Client: My target is a nuclear transport factor 2 family protein from Actinomycetes: MDTAHETSLDALRRDVQWLKDVEEIKRLKARYFRYVDLHWWPELRSLFTDDAVFEIGESSSAPRTTEEFVTSVGRHLGEAMSVHHGHMPEIEIVDAGTAHGIWSMFDVVEPSPSSGYPVLTGYGHYTEDYRKVDGQWRIARLRLTRLRRSVDGNVIDGAQVNGRRKFAEP

The starting design is a 67-residue minibinder: MSKREWILRTKKYFIKTLKDDIRSEEERKKFDEMVKIYELVENNPNLSEEEFDKIIKSLSKLIRFPV

The predicted pose of the binder on its target:
Amino acid sequence: MDTAHETSLDALRRDVQWLKDVEEIKRLKARYFRYVDLHWWPELRSLFTDDAVFEIGESSSAPRTTEEFVTSVGRHLGEAMSVHHGHMPEIEIVDAGTAHGIWSMFDVVEPSPSSGYPVLTGYGHYTEDYRKVDGQWRIARLRLTRLRRSVDGNVIDGAQVNGRRKFAEP
Amino acid sequence: MSKREWILRTKKYFIKTLKDDIRSEEERKKFDEMVKIYELVENNPNLSEEEFDKIIKSLSKLIRFPV
Repeated sequence: MDTAHETSLDALRRDVQWLKDVEEIKRLKARYFRYVDLHWWPELRSLFTDDAVFEIGESSSAPRTTEEFVTSVGRHLGEAMSVHHGHMPEIEIVDAGTAHGIWSMFDVVEPSPSSGYPVLTGYGHYTEDYRKVDGQWRIARLRLTRLRRSVDGNVIDGAQVNGRRKFAEP
Repeated sequence: MSKREWILRTKKYFIKTLKDDIRSEEERKKFDEMVKIYELVENNPNLSEEEFDKIIKSLSKLIRFPV
């Protein structure tokens, strides 16, 4: 007897689980943004896997560990107000404990007026890997690629996008 | 505000935040080059708009933003 057919209840459970995983990953990334903006550093650290990797732009100058990442973020923000946003995610559930996401993003960092420090803005994408650890989704890889950076409203760079040629390369 | 004044206004912030966030020899080289570019701007009150555009492009490769 060949019983390869899936029951309708099993298919429904799989579809519901897929939706729950997508929603939880959206909540995970929402917490990332909120914890950065609130300077809740221990909470921010907890969102990552122990072996998380970081890639900032196309340069080799990236934190090697979550501790380095969080320390660097805290140093750069200081006492500044910030707003970090991610939007319109493309989330792929690879299997029960592995997922991938691409987010459009922007951020602004506004230091206090008395600091004399500039306002920073950035636009680009997060490209991330997620892994479920003890029933909880966590960030296993965070890549930030900025398309544009501005300082006090003055653009200091913008990646030139030449159709498919630039993005077709590994 | 002139481009010279604007660029020099950013010096204090980026030097301060990046000085203690050097994690590799490559980052050290980038930091040292950033300092040299700020010194070039400080020492040259009559840079052209084209020279400032090149300086801004160079700085953009050396400066890290908060994540």

How does it sit?

Consultant: Its first helix lies along target His76, Tyr117, Pro118 and Val151, the following loop meets target Pro63 and Arg75, and its tail reaches toward target His84, Leu120 and Arg146. All structures and outcomes here are computed predictions, with nothing measured in a lab. Each round mutates the incumbent, the best binder so far.

Client: Can I order aspartate 21 to alanine, isoleucine 63 to valine and phenylalanine 65 to leucine without losing binding? Asp21 pairs with target Arg75, Ile63's backbone bonds to target Arg149, and Phe65 rests against target Leu120 and Val151.

Consultant: No, predicted binding drops sharply. No reliable pose emerges, so the contacts cannot assign blame.

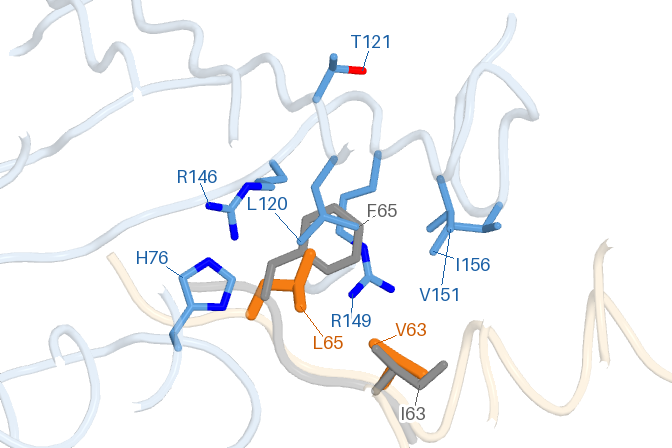
Phenylalanine 65 to leucine and isoleucine 63 to valine near target Leu120 and Arg149, with old side chains gray, new ones orange and target residues blue. In every panel, a dashed line is a polar contact in that particular model; the discussion ignores those that don't recur across predictions.

Client: In what direction, if any, would leucine 18 to histidine, aspartate 20 to glutamine and aspartate 21 to alanine move binding? The first two graze target His76 and Arg75, respectively.

Consultant: Predicted binding stays about level. His18 and Ala21 touch target His76, while Gln20 hydrogen-bonds to target Arg75, perhaps offsetting the lost salt bridge. The incumbent stays.

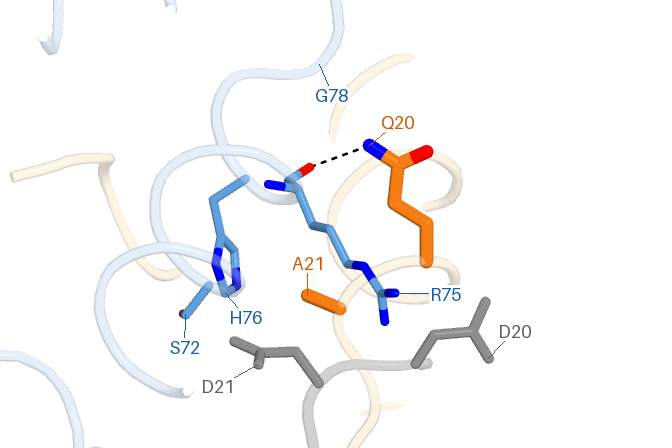
Aspartate 21 to alanine and aspartate 20 to glutamine near target Arg75 and His76.

Client: Is phenylalanine 14 to tyrosine, leucine 18 to phenylalanine and arginine 64 to leucine an upgrade or a downgrade? Phe14 touches target Val151; the others hardly engage.

Consultant: A predicted downgrade. Leu64 finds target Ile56 and Ser59, but Tyr14 loosens and Phe18 has no steady partner. Poorer packing along the first helix may contribute.

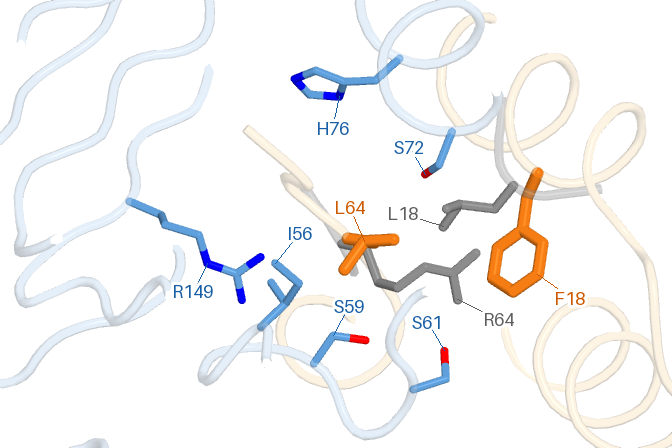
Arginine 64 to leucine and leucine 18 to phenylalanine near target Ile56, Ser59 and His76.

Client: Does lysine 12 to arginine reduce affinity? Lys12 leans on target Tyr117.

Consultant: No, predicted affinity seems steady. Arg12 keeps that contact and bonds to target Ser115's backbone, apparently adding little, so it is not adopted.

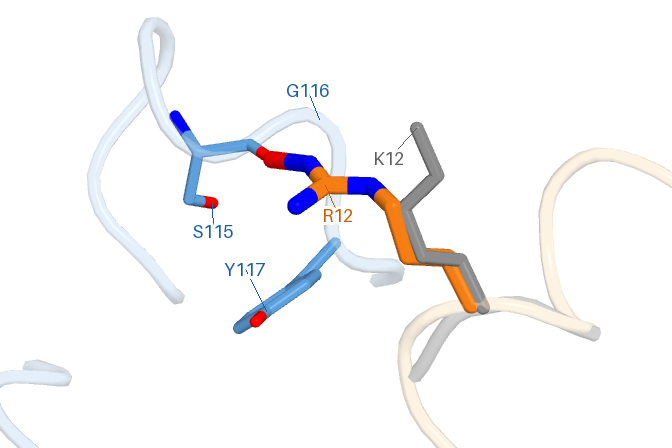
Lysine 12 to arginine near target Ser115 and Tyr117.

Client: Which direction does affinity move with arginine 9 to asparagine, aspartate 20 to histidine and glutamate 27 to leucine? Arg9 pairs with target Asp152, Asp20 skims target Arg75, and Glu27 touches target Ser61.

Consultant: Downward, in the prediction. The pose shifts, the salt bridge goes, and the new residues make little contact. Losing that charge pair is one plausible cause.

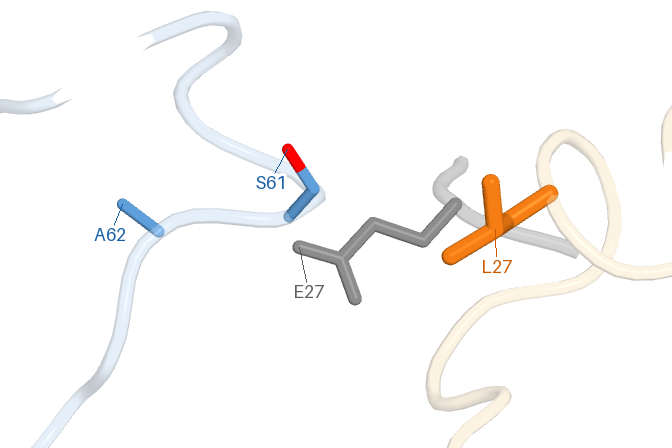
Glutamate 27 to leucine near target Ser61 and Ala62.

Client: Can I safely order phenylalanine 14 to valine, phenylalanine 65 to glutamine and valine 67 to glutamine? Both phenylalanines touch target Val151, and Val67 meets target Ile56, Phe69 and Leu144.

Consultant: No, binding is expected to fall steeply, with no dependable pose. Polar glutamines probably suit these greasy surfaces poorly, though shrinking Phe14 could also matter.

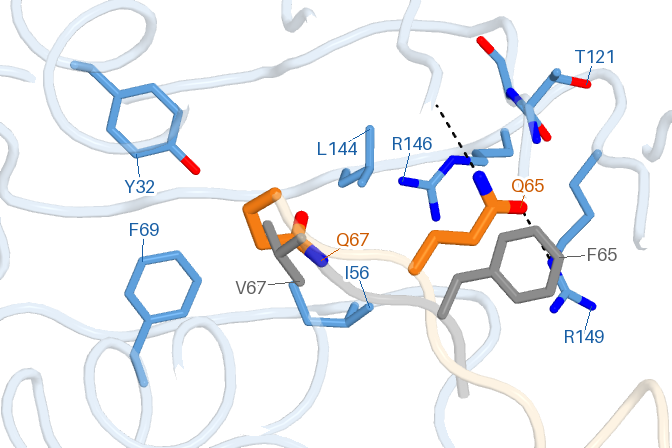
Phenylalanine 65 to glutamine and valine 67 to glutamine near target Phe69, Leu144 and Arg146.

Client: Where would arginine 23 to valine, glutamate 27 to aspartate and phenylalanine 65 to tyrosine move binding? The originals touch target Pro63, Ser61 and Val151, respectively.

Consultant: Downward, as modelled. Asp27 hydrogen-bonds to target Ser61, but Val23 loses touch, and Tyr65 gives up target Val151 and Ile156. Either loss could be responsible.

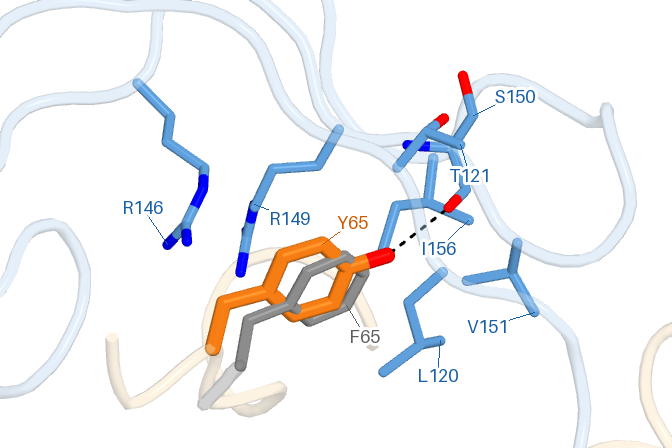
Phenylalanine 65 to tyrosine near target Leu120, Arg146 and Val151.

Client: Is threonine 17 to tyrosine, aspartate 21 to glutamate and proline 66 to tyrosine an upgrade or a downgrade? All three originals contact target His76.

Consultant: A computed downgrade. Both tyrosines find packing and Glu21 keeps the bridge to target Arg75, but binder Val67 leaves target Ile56. The added bulk may unsettle the tail.

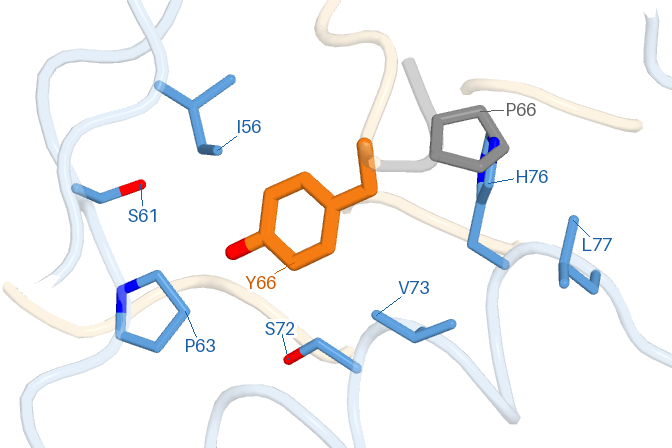
Proline 66 to tyrosine near target Ile56, Ser72 and His76.

Client: Does arginine 23 to leucine alone reduce affinity? Arg23 lies against target Ala62 and Pro63.

Consultant: Yes, predicted affinity decreases. Leu23 makes no lasting contact, like valine before it, suggesting that this position needs arginine's reach or polar tip.

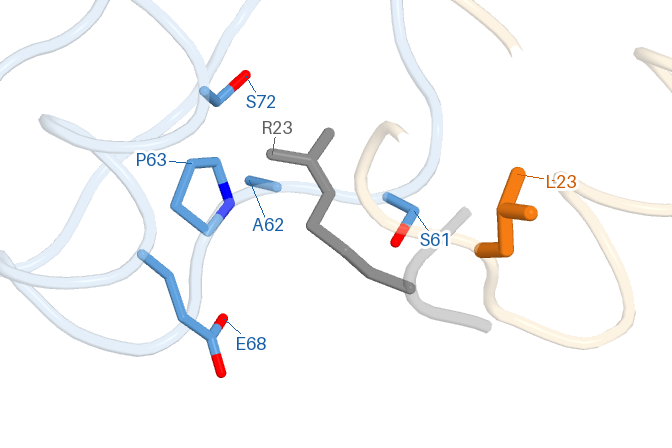
Arginine 23 to leucine near target Ala62, Pro63 and Glu68.

Client: Which direction does affinity move with glutamate 27 to serine, phenylalanine 65 to tryptophan and valine 67 to phenylalanine? Their current partners include target Ser61, Leu120 and Phe69, respectively.

Consultant: Upward, by prediction, and this becomes the incumbent. Ser27 bonds to target Ser60's backbone, Trp65 retains target Leu120 and Val151, and Phe67 settles among target Val73, His76, Leu77, His84 and Val109. Larger rings plausibly fill this largely nonpolar site better, though no mutation is isolated.

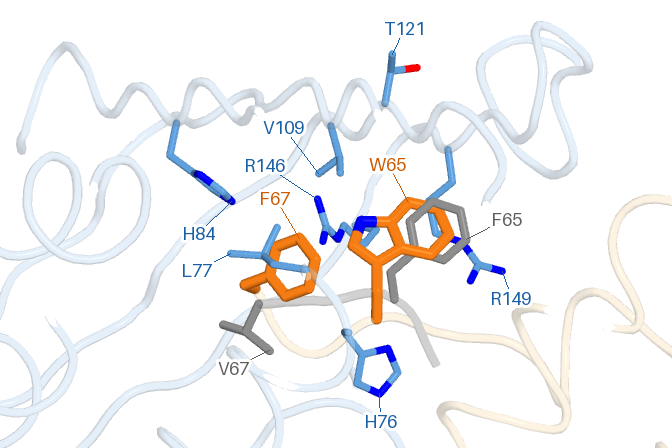
Valine 67 to phenylalanine and phenylalanine 65 to tryptophan near target His84, Val109 and Arg149.

Client: Can I order lysine 12 to arginine on this incumbent without worry? Lys12 now bonds to target Ser115's backbone.

Consultant: No, here predicted binding drops sharply. Arg12 has no stable partner, and binder Trp6 loses its bond to target Val151 and its packing against target Asn154 and Ile156. The helix may sit differently, but why a previously neutral mutation does this is unclear.

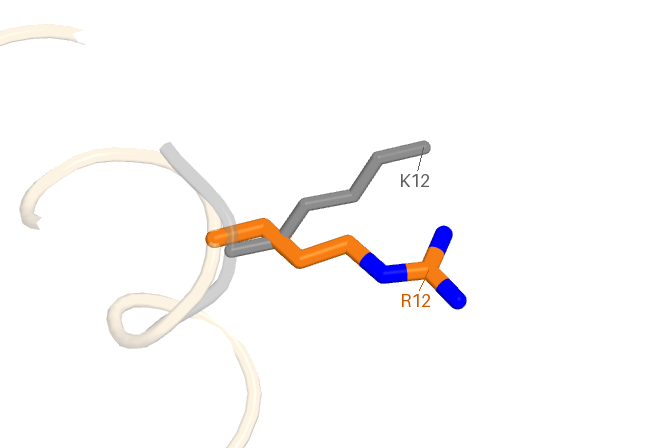
Lysine 12 to arginine, with the old binder laid onto the new pose and no target residue close enough to draw.

Client: In what direction, if any, would proline 66 to valine move binding? Pro66 touches target Ser72, Val73 and His76.

Consultant: Predicted binding stays put, as does the incumbent. Val66 keeps those partners and adds target Ile56, so another compact side chain seems adequate.

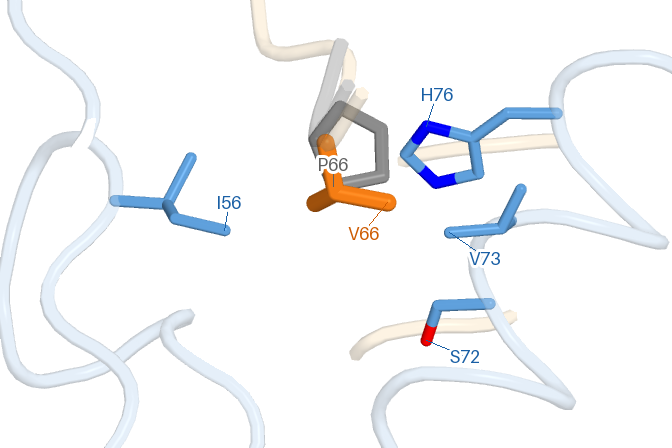
Proline 66 to valine near target Ile56, Val73 and His76.

Client: Is tryptophan 6 to histidine an upgrade or a downgrade? Trp6 bonds to target Val151's backbone and covers target Asn154 and Ile156.

Consultant: A predicted downgrade. His6 only brushes target Asn154. Its smaller ring probably cannot supply both the hydrogen bond and the broad packing.

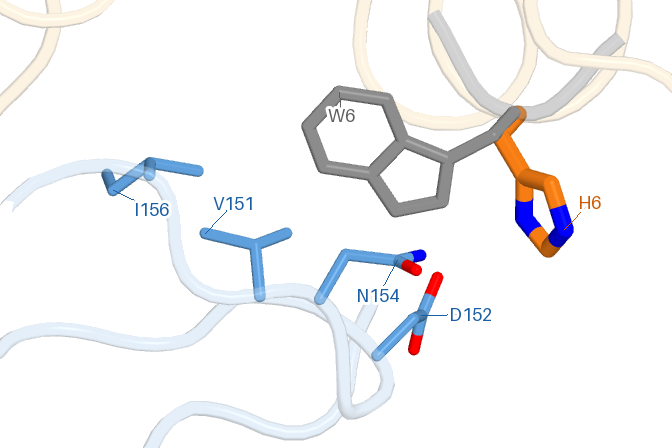
Tryptophan 6 to histidine near target Val151, Asn154 and Ile156.

Client: Does arginine 9 to methionine reduce affinity? Arg9 forms the salt bridge with target Asp152.

Consultant: Yes, modelled affinity falls greatly. Met9 merely grazes target Gly116. Methionine is long but uncharged, which points to the charge pair as what matters.

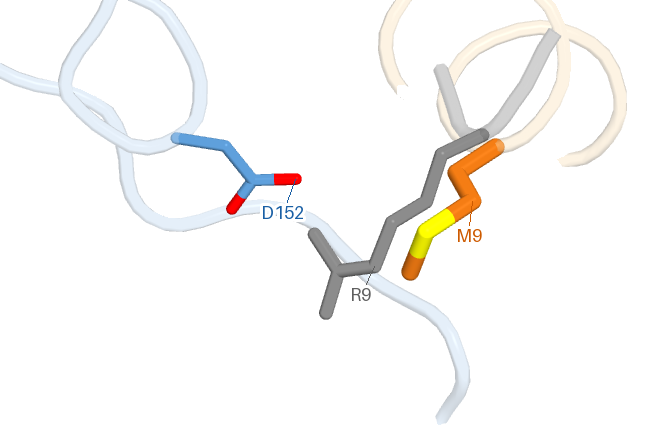
Arginine 9 to methionine near target Asp152.

Client: Which direction does affinity move with lysine 12 to arginine, serine 60 to lysine and arginine 64 to glutamine? The originals hydrogen-bond to target Ser115, Arg149 and Ser61, respectively.

Consultant: Upward, as computed, and all three carry forward. Lys60 bonds to target Val155's backbone, Gln64 keeps target Ser61, and Arg12 makes only faint contact. Removing a positive charge near target Arg146 and Arg149 may help, but the credit cannot be divided.

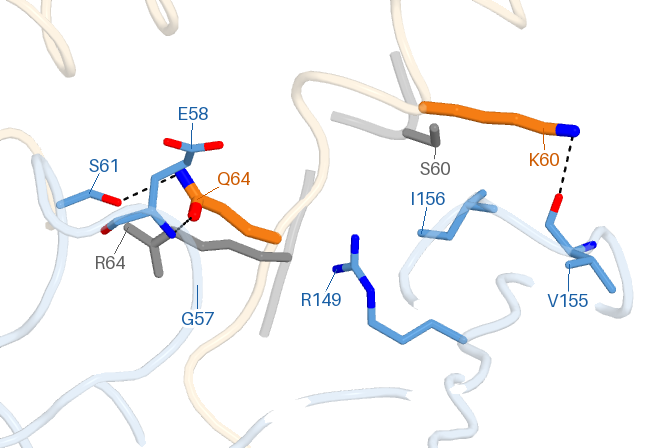
Arginine 64 to glutamine and serine 60 to lysine near target Ser61, Arg149 and Val155.

Client: Can I order glutamine 64 to aspartate without losing binding, given Gln64's bond to target Ser61?

Consultant: Yes, binding is predicted to improve, making this the incumbent. Asp64 hydrogen-bonds to target Ser59 and forms salt bridges with target Arg146 and Arg149. A negative charge likely complements that positive patch.

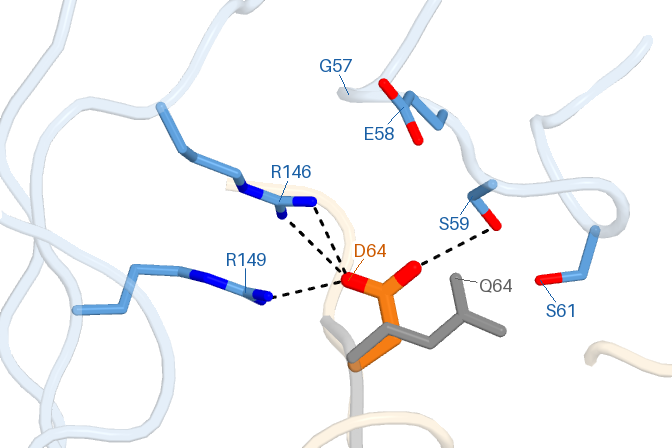
Glutamine 64 to aspartate near target Ser59, Arg146 and Arg149.

Client: Where would arginine 12 to threonine, leucine 18 to histidine and arginine 23 to glutamine move binding? Arg12 now engages target Ser115 and Tyr117, Leu18 touches target His76, and Arg23 pairs with target Glu68.

Consultant: Far downward, in the prediction. All three replacements scarcely reach the target, so several losses probably add up.

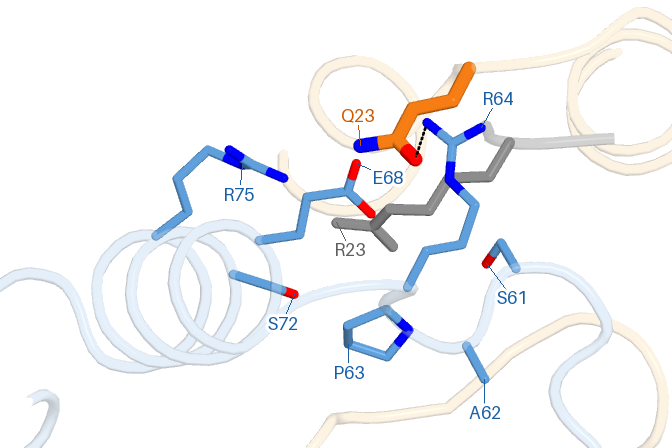
Arginine 23 to glutamine near target Ser61, Pro63 and Glu68.

Client: Is arginine 9 to tyrosine an upgrade or a downgrade? Arg9 holds target Asp152 and the backbone of target Tyr117.

Consultant: A large predicted downgrade, without a trustworthy pose. As with methionine, the missing positive charge is the likely cause.

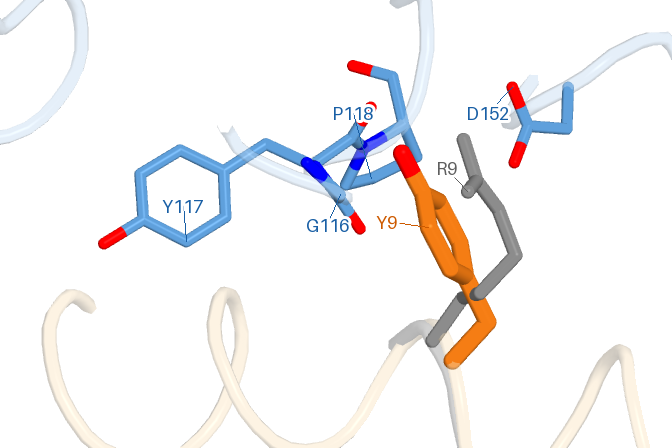
Arginine 9 to tyrosine, laid onto the earlier design's pose, near target Tyr117 and Asp152.

Client: Does combining arginine 9 to serine, isoleucine 63 to threonine and phenylalanine 67 to serine reduce affinity? Arg9 has those same partners, Ile63 skims target Val151, and Phe67 nestles against target Leu77 and Val109.

Consultant: Yes, expected affinity falls steeply, and no convincing pose remains. Removing both a salt bridge and a well-packed ring probably explains it.

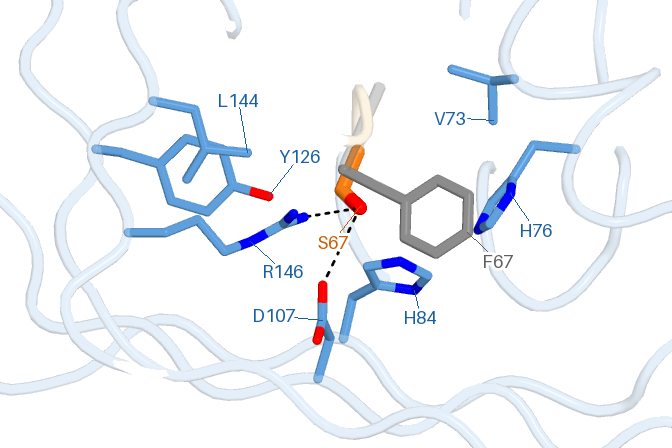
Phenylalanine 67 to serine near target Val73, His76 and His84.

Client: Which design comes out best?

Consultant: The incumbent carrying Arg12, Ser27, Lys60, Asp64, Trp65 and Phe67. Its interface is confidently modelled, and it is predicted to bind far better than the start: MSKREWILRTKRYFIKTLKDDIRSEESRKKFDEMVKIYELVENNPNLSEEEFDKIIKSLKKLIDWPF

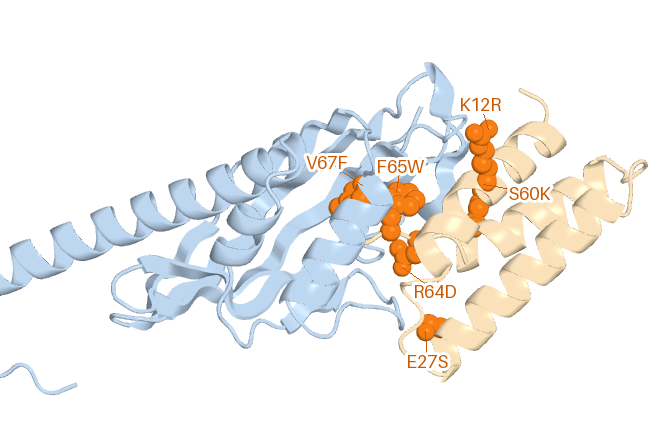
The final complex, with the target pale blue, the binder pale orange and side chains that differ from the start as orange spheres.

Client: What does this target want from a binder?

Consultant: On the first helix, the predictions favor tryptophan's broad, hydrogen-bonding ring at position 6, against target Val151, and arginine at 9, facing target Asp152. They also favor a long arginine at 23, near target Pro63 and Glu68, and aspartate at 64, beside target Arg146 and Arg149. Single mutations support each of these.

In the tail, they favor large aromatics at 65 and 67, although that gain comes together with Ser27, and they accept a compact proline or valine at 66. Arginine at 12 depends on its background. The predictions argue against neutralizing position 9, shortening 6 or 23 and, on evidence from combined mutations only, putting small or polar side chains at 65 and 67.